A minibinder for the cell division protein SsgB

The starting design was a 93-residue, four-helix minibinder set against the sporulation-specific cell division protein SsgB from Nocardioides.

Target sequence: MTQQPVPQQPMSQALSQELTLHCLDGRGRSLELAASFGYDPRDPYAVWITFPNPAGDVRWAMSRSTLRRGMTDPAGQGDLQAWPSIDEDGRAVVVLEFHSPDGRLVAQAHTDAVHQFLTRSLALVPAGTESDHLDLDGLVAALLGSAAQ

Starting design: REYIKIIIEFLEELLKELDDDDLDDEELAKILKRFFKKIKKRLDDEDYAEFLFLLRIHYRRFSKNGRRHEGLSSAQFVKDFLREFIEFLERQL

Predicted structure:
Amino acid sequence: MTQQPVPQQPMSQALSQELTLHCLDGRGRSLELAASFGYDPRDPYAVWITFPNPAGDVRWAMSRSTLRRGMTDPAGQGDLQAWPSIDEDGRAVVVLEFHSPDGRLVAQAHTDAVHQFLTRSLALVPAGTESDHLDLDGLVAALLGSAAQ
Amino acid sequence: REYIKIIIEFLEELLKELDDDDLDDEELAKILKRFFKKIKKRLDDEDYAEFLFLLRIHYRRFSKNGRRHEGLSSAQFVKDFLREFIEFLERQL
Repeated sequence: MTQQPVPQQPMSQALSQELTLHCLDGRGRSLELAASFGYDPRDPYAVWITFPNPAGDVRWAMSRSTLRRGMTDPAGQGDLQAWPSIDEDGRAVVVLEFHSPDGRLVAQAHTDAVHQFLTRSLALVPAGTESDHLDLDGLVAALLGSAAQ
Repeated sequence: REYIKIIIEFLEELLKELDDDDLDDEELAKILKRFFKKIKKRLDDEDYAEFLFLLRIHYRRFSKNGRRHEGLSSAQFVKDFLREFIEFLERQL
């Protein structure tokens, strides 16, 4: 019987889902932007939103619980907020508002797409079990090991 | 809001624990692990999630700014970060 090689590192279970966002520029014009929503069980509390860009991808982080709450009620504070709304066609959307020193971005994602992404993330790490997947030793090591520059 | 004040209280207590000049990395790790376990018991799941999210985002910014310099101990680097993070949290009140 031949033994299979043991993996040198744990396999990643990261989730990625492409979504189209509808953004308003500073003049109220609507733009469609491709975006990628990401979830990594090793960072179980965060959702990553990546915008492709020829000069380099732009990434934003949001609390998963804030995004979940934003599906039904205004949620979030500081740099990232989310709330439910209706688009021009009467279709349910989640509005995402991002603040940075470079400006403000307001984007809409269709609720069914965000719901699908969140459902997939919850299948990987159910709500209330995030602490079981958090690498606390890794977090502490990162806090101490960042001196290695 | 209310959880922010709780977080600030816990972070200030952590700063006091880190004032020992003789802490090595193993002792620092134990103090930090104990801190995370204690604050988790005080916050509900959503507040703890928000705390960890804010902590990690701000730590990434702090580390990216290259403030870790030659001669700076791990304890001093962590304390410098915690002070900056407390200032951020105080602005949210």

The binder's helix 2 lay against a hydrophobic stretch of the target running from L136 to L144. Helix 3 crossed the target's Y45 and the strand from A61 to S63, while a loop and helix 4 reached the backbone of target L144. All structures and binding effects here are computed estimates that experiments would have to confirm.

The first step combined S63I, in a binder loop, with F77I in helix 4. Both original residues grazed target S146, and F77 also brushed L143. The design ranked about level with the start, which remained the current lead. I63 now rested on target S146 and I77 on A147, contacts that apparently added little.

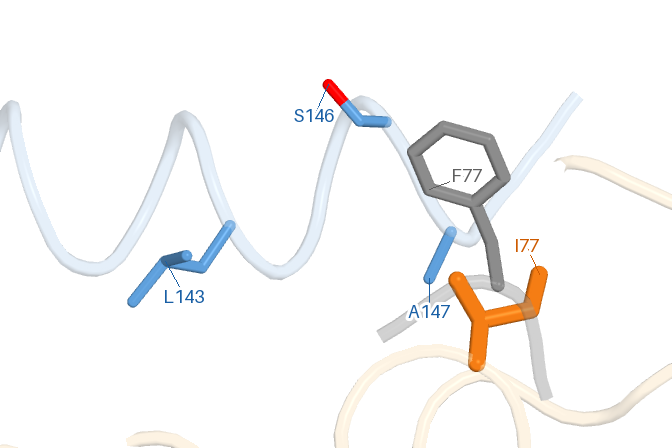
F77I near target L143, S146 and A147, with the old side chain gray, the new one orange and target residues blue. Each close-up shows one of several predicted models, with close polar atoms joined by dashes; the text counts only contacts that most of the models share.

E46F and R56E replaced helix 3 residues that formed salt bridges with target R69 and D43, respectively. Predicted affinity was essentially unchanged, so neither was kept. F46 lay against target S65 and R69, while E56 put a negative charge beside D43. Either these bridges mattered little or the new packing offset their loss.

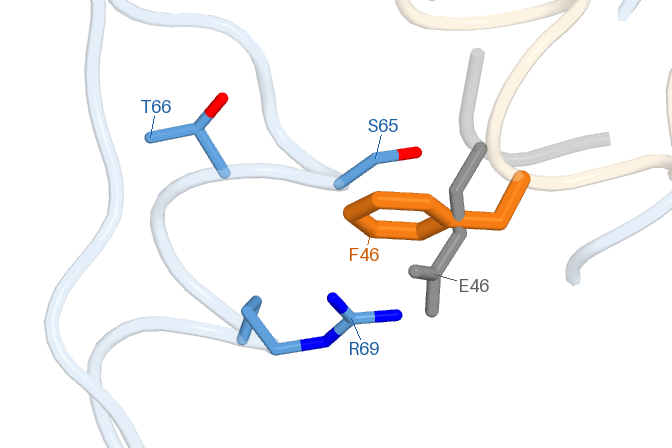
E46F with target S65, T66 and R69.

Next came D45Q, at a helix 3 residue that skimmed target G128, and K64P, at a loop residue with no lasting target contact. Predicted affinity increased greatly, and this became the current lead. Q45 settled against G128, and binder F53 and I57 gained packing on the target's Y45, A46 and W48. Removing a charge may have seated helix 3 better, or proline may have stiffened the loop.

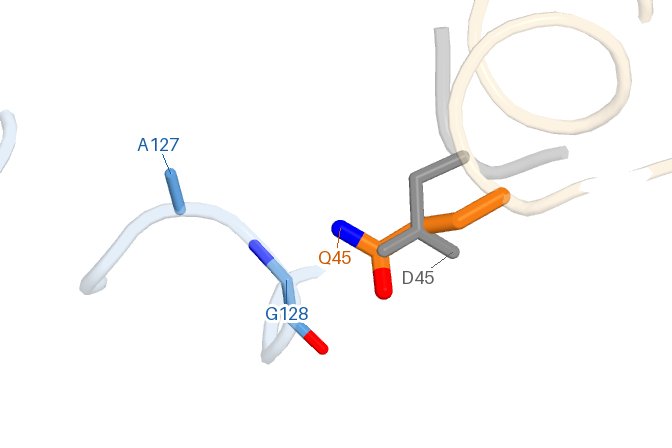
D45Q with target A127 and G128.

I57L and Y59W altered helix 3, where I57 touched target W48 and A61, and Y59 lay on A142 and L143, hydrogen-bonding to the A142 backbone. The result was a poorer predicted binder. L57 only grazed A61, and W59 kept the packing without the hydrogen bond. Binder R68 also lost its backbone bond to target G145, suggesting that the new shapes disturbed the nearby fit.

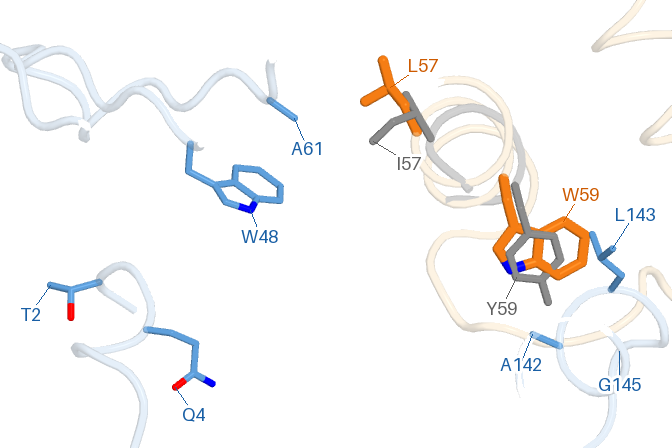
Y59W and I57L with target residues including W48, A61, A142 and L143.

F36Y changed the helix 2 residue nestled among target L136, L139, V140 and L143, while R56H changed the partner of target D43. This design ranked far lower. Y36 kept the same neighbors, and H56 hydrogen-bonded to D43. Since R56E had been tolerated, the likelier cost was a hydroxyl in a hydrophobic patch.

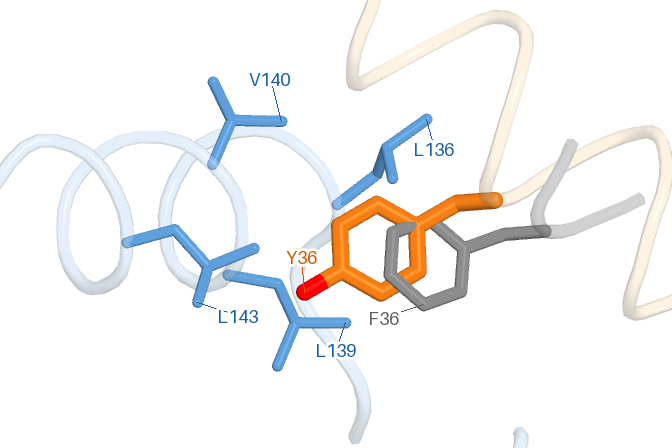
F36Y among target L136, L139, V140 and L143.

The following step paired R60K with R68Y. In helix 3, R60 lay against target Q4 and W48 and formed a salt bridge with D43; in the loop, R68 rested on target G145, bonded backbone to backbone. Predicted affinity decreased sharply. K60 kept only the salt bridge, and Y68 had no steady contact, so either loss could have been responsible.

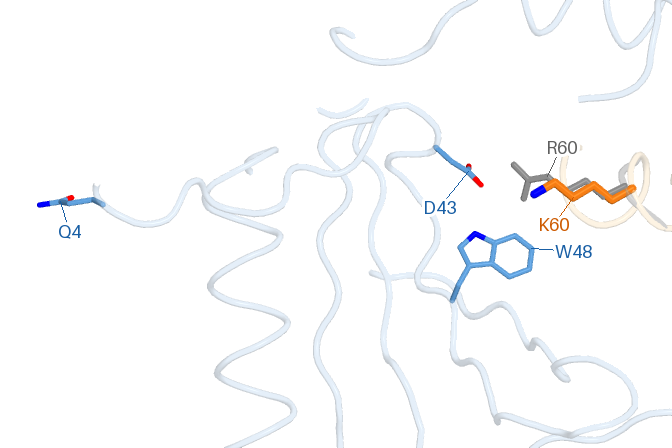
R60K with target Q4, D43 and W48.

A49M enlarged a small helix 3 residue sitting on target Y45, and R68V again changed the contact with target G145. This was a much poorer predicted binder. It could not be placed reliably on the target, so there were no contacts to explain the result.

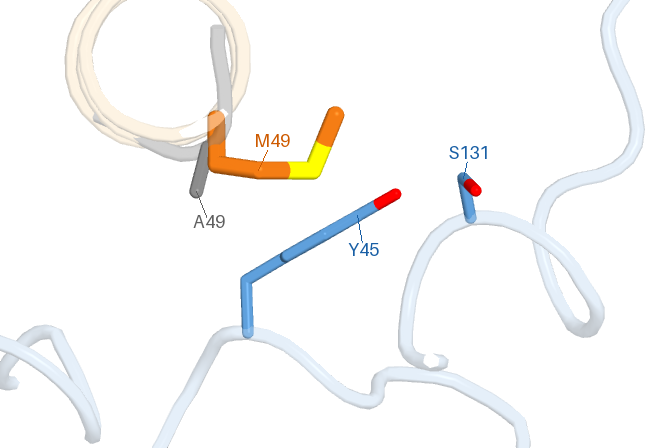
A49M with target Y45 and S131.

F36L and R68I revisited the residues on the target's hydrophobic patch and on G145. The pair ranked far below the current lead. L36 reached only target L136, I68 scarcely met L144 and G145, and binder S74 and F77 lost packing on L144. Leucine was probably too small to span the patch, and a branched side chain may have suited the loop poorly.

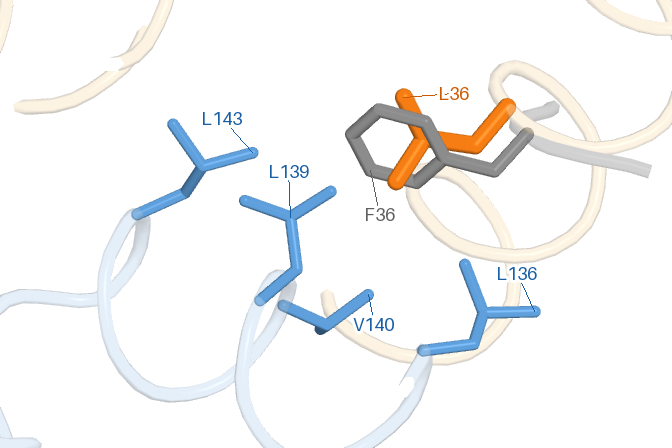
F36L among target L136, L139, V140 and L143.

Q45G and R60S shortened the side chains touching target G128 and target Q4, D43 and W48, respectively. Predicted affinity decreased steeply. Neither new residue held a contact, and binder F53 and I57 lost their packing on target Y45 and W48. Helix 3 had plausibly lost support at both ends, and glycine also tends to destabilize helices.

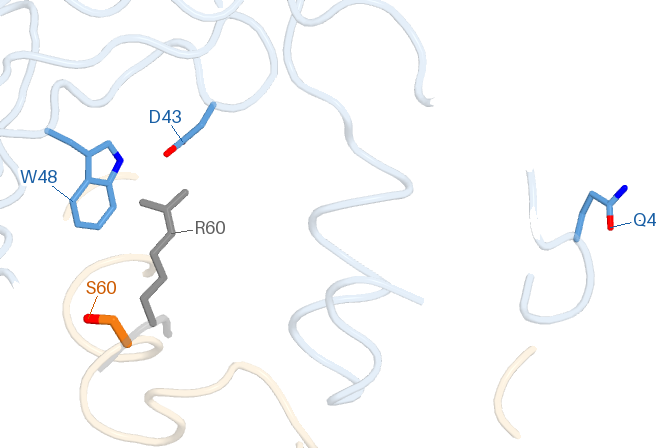
R60S with target Q4, D43 and W48.

K33R changed the helix 2 residue that formed a salt bridge with target D137, and L52M a helix 3 residue lying on target Y45. The design was a much better predicted binder and became the current lead. Both contacts persisted, while binder R56 gained target L134 and I57 left W48. These shifts did not clearly explain the gain, although arginine can engage a carboxylate more fully and flexible methionine suits aromatic rings.

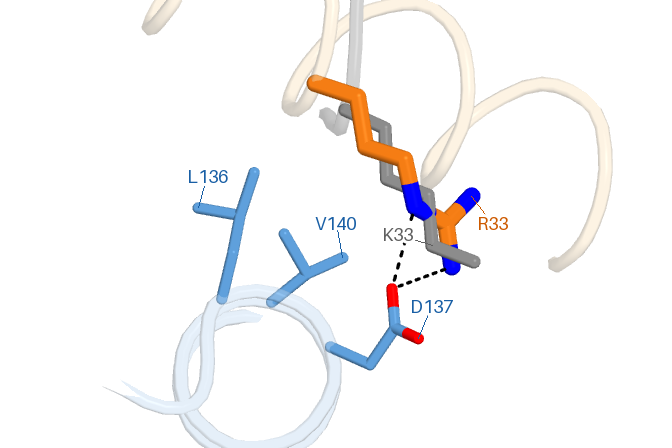
K33R with target L136, D137 and V140.

Y3F and Y59F removed hydroxyls from a helix 1 residue that brushed target Q77 and from the residue bonded to the target's A142 backbone. The ranking hardly moved, and the current lead stayed. F3 still grazed Q77, and F59 still covered A142 and L143, suggesting that the ring mattered more than its hydrogen bond.

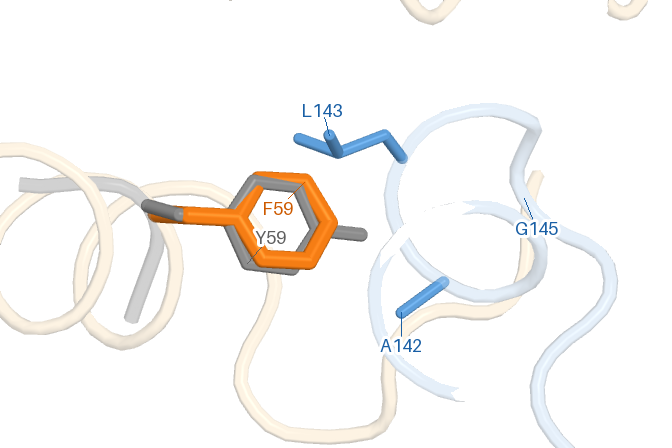
Y59F with target A142, L143 and G145.

E50L replaced a helix 3 glutamate hydrogen-bonded to target S63 and T66, while Y59T removed the ring lying on target A142 and L143. This design ranked far lower. Both new residues made only glancing contact, and binder G66 and R68 lost backbone bonds to the target's tail. Leucine cannot accept side-chain hydrogen bonds, and threonine was probably too short to replace the ring.

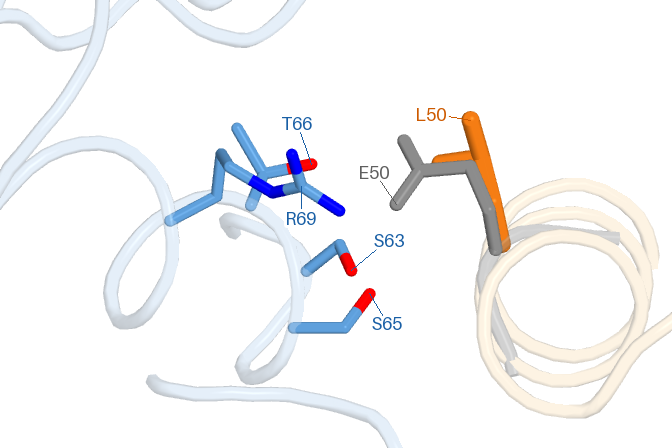
E50L with target S63, S65, T66 and R69.

Q45L and E50D followed. Q45 by then touched target G128 and bonded to the A127 backbone, while E50 held target S63 and T66. Predicted affinity stayed about the same, and neither was retained. L45 still rested on G128, and D50 kept the hydrogen bonds and added a salt bridge with target R69. A neutral side chain at 45 and a carboxylate at 50 seemed sufficient.

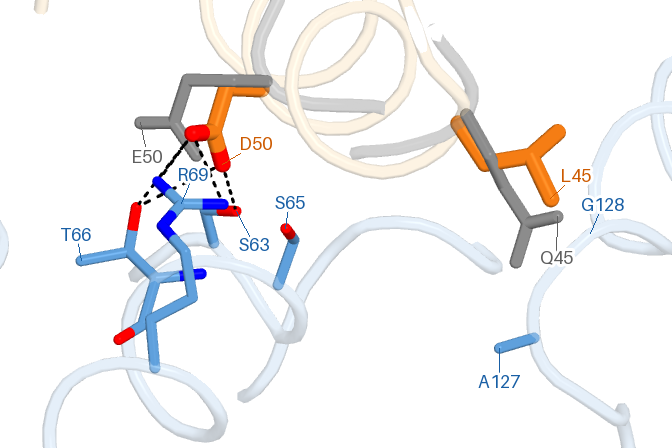
E50D and Q45L with target S63, T66, R69, A127 and G128.

R56I replaced the residue contacting target D43 and L134, and R68K the one contacting target G145 and S146. Predicted affinity increased, making this the current lead. I56 met target L139, K68 preserved the G145 contacts, and binder R61 gained a salt bridge with target D79. Hydrophobic packing may have outweighed the lost D43 bridge, while lysine retained arginine's length and charge.

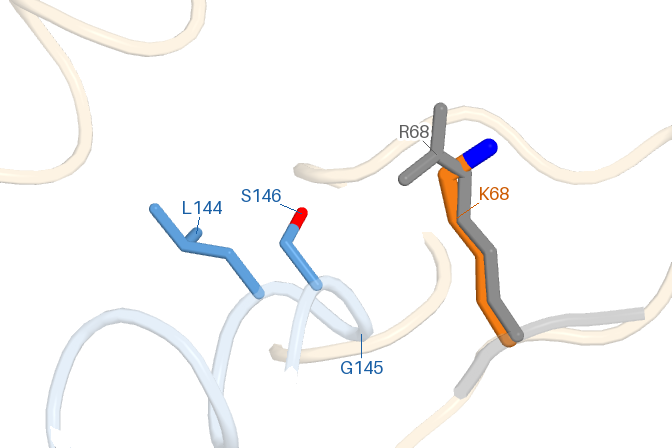
R68K with target L144, G145 and S146.

L32I changed a helix 2 residue resting on target V140 and L144, and D47N neutralized a helix 3 partner of target R69. The design ranked about the same, leaving the current lead in place. I32 kept both contacts, while N47 only brushed R69, suggesting that this salt bridge was dispensable.

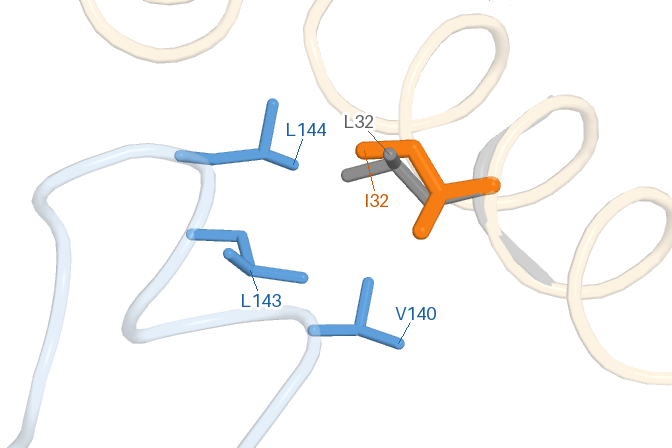
L32I with target V140, L143 and L144.

The best design carried K33R, D45Q, L52M, R56I, K64P and R68K. It ranked far higher than the start and had a confidently predicted interface.

Final design: REYIKIIIEFLEELLKELDDDDLDDEELAKILRRFFKKIKKRLDQEDYAEFMFLLIIHYRRFSPNGRKHEGLSSAQFVKDFLREFIEFLERQL

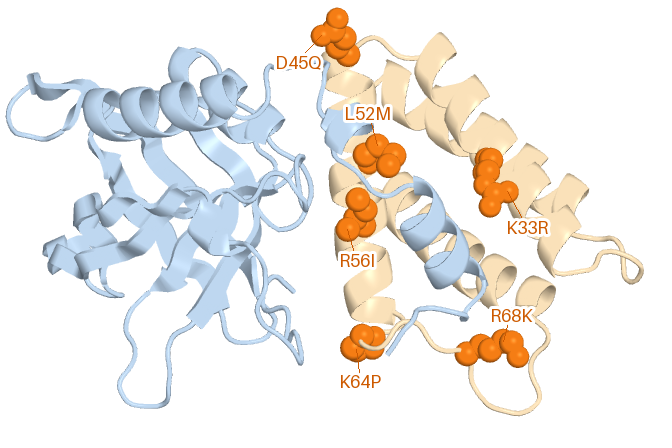
The final complex, with the target pale blue, the binder pale orange and side chains that differ from the start as orange spheres.

Because mutations came in pairs, single-position preferences remained inferences. The predictions favored hydrophobic cover for the target's L136 to L144 stretch, with phenylalanine at binder position 36, leucine or isoleucine at 32, isoleucine at 56, and tyrosine or phenylalanine at 59. Around target Y45 they favored binder A49, M52 and F53. The preferred polar partners were arginine at 33 for target D137, arginine at 60 for D43, and a carboxylate at 50 for S63 and T66. Glutamine or leucine suited binder position 45, and proline at 64 accompanied a long, basic residue at 68 beside target G145. The predictions argued against tyrosine or leucine at 36, tryptophan or threonine at 59, aromatic or branched residues at 68, and losing the side-chain contacts at 45, 50 and 60.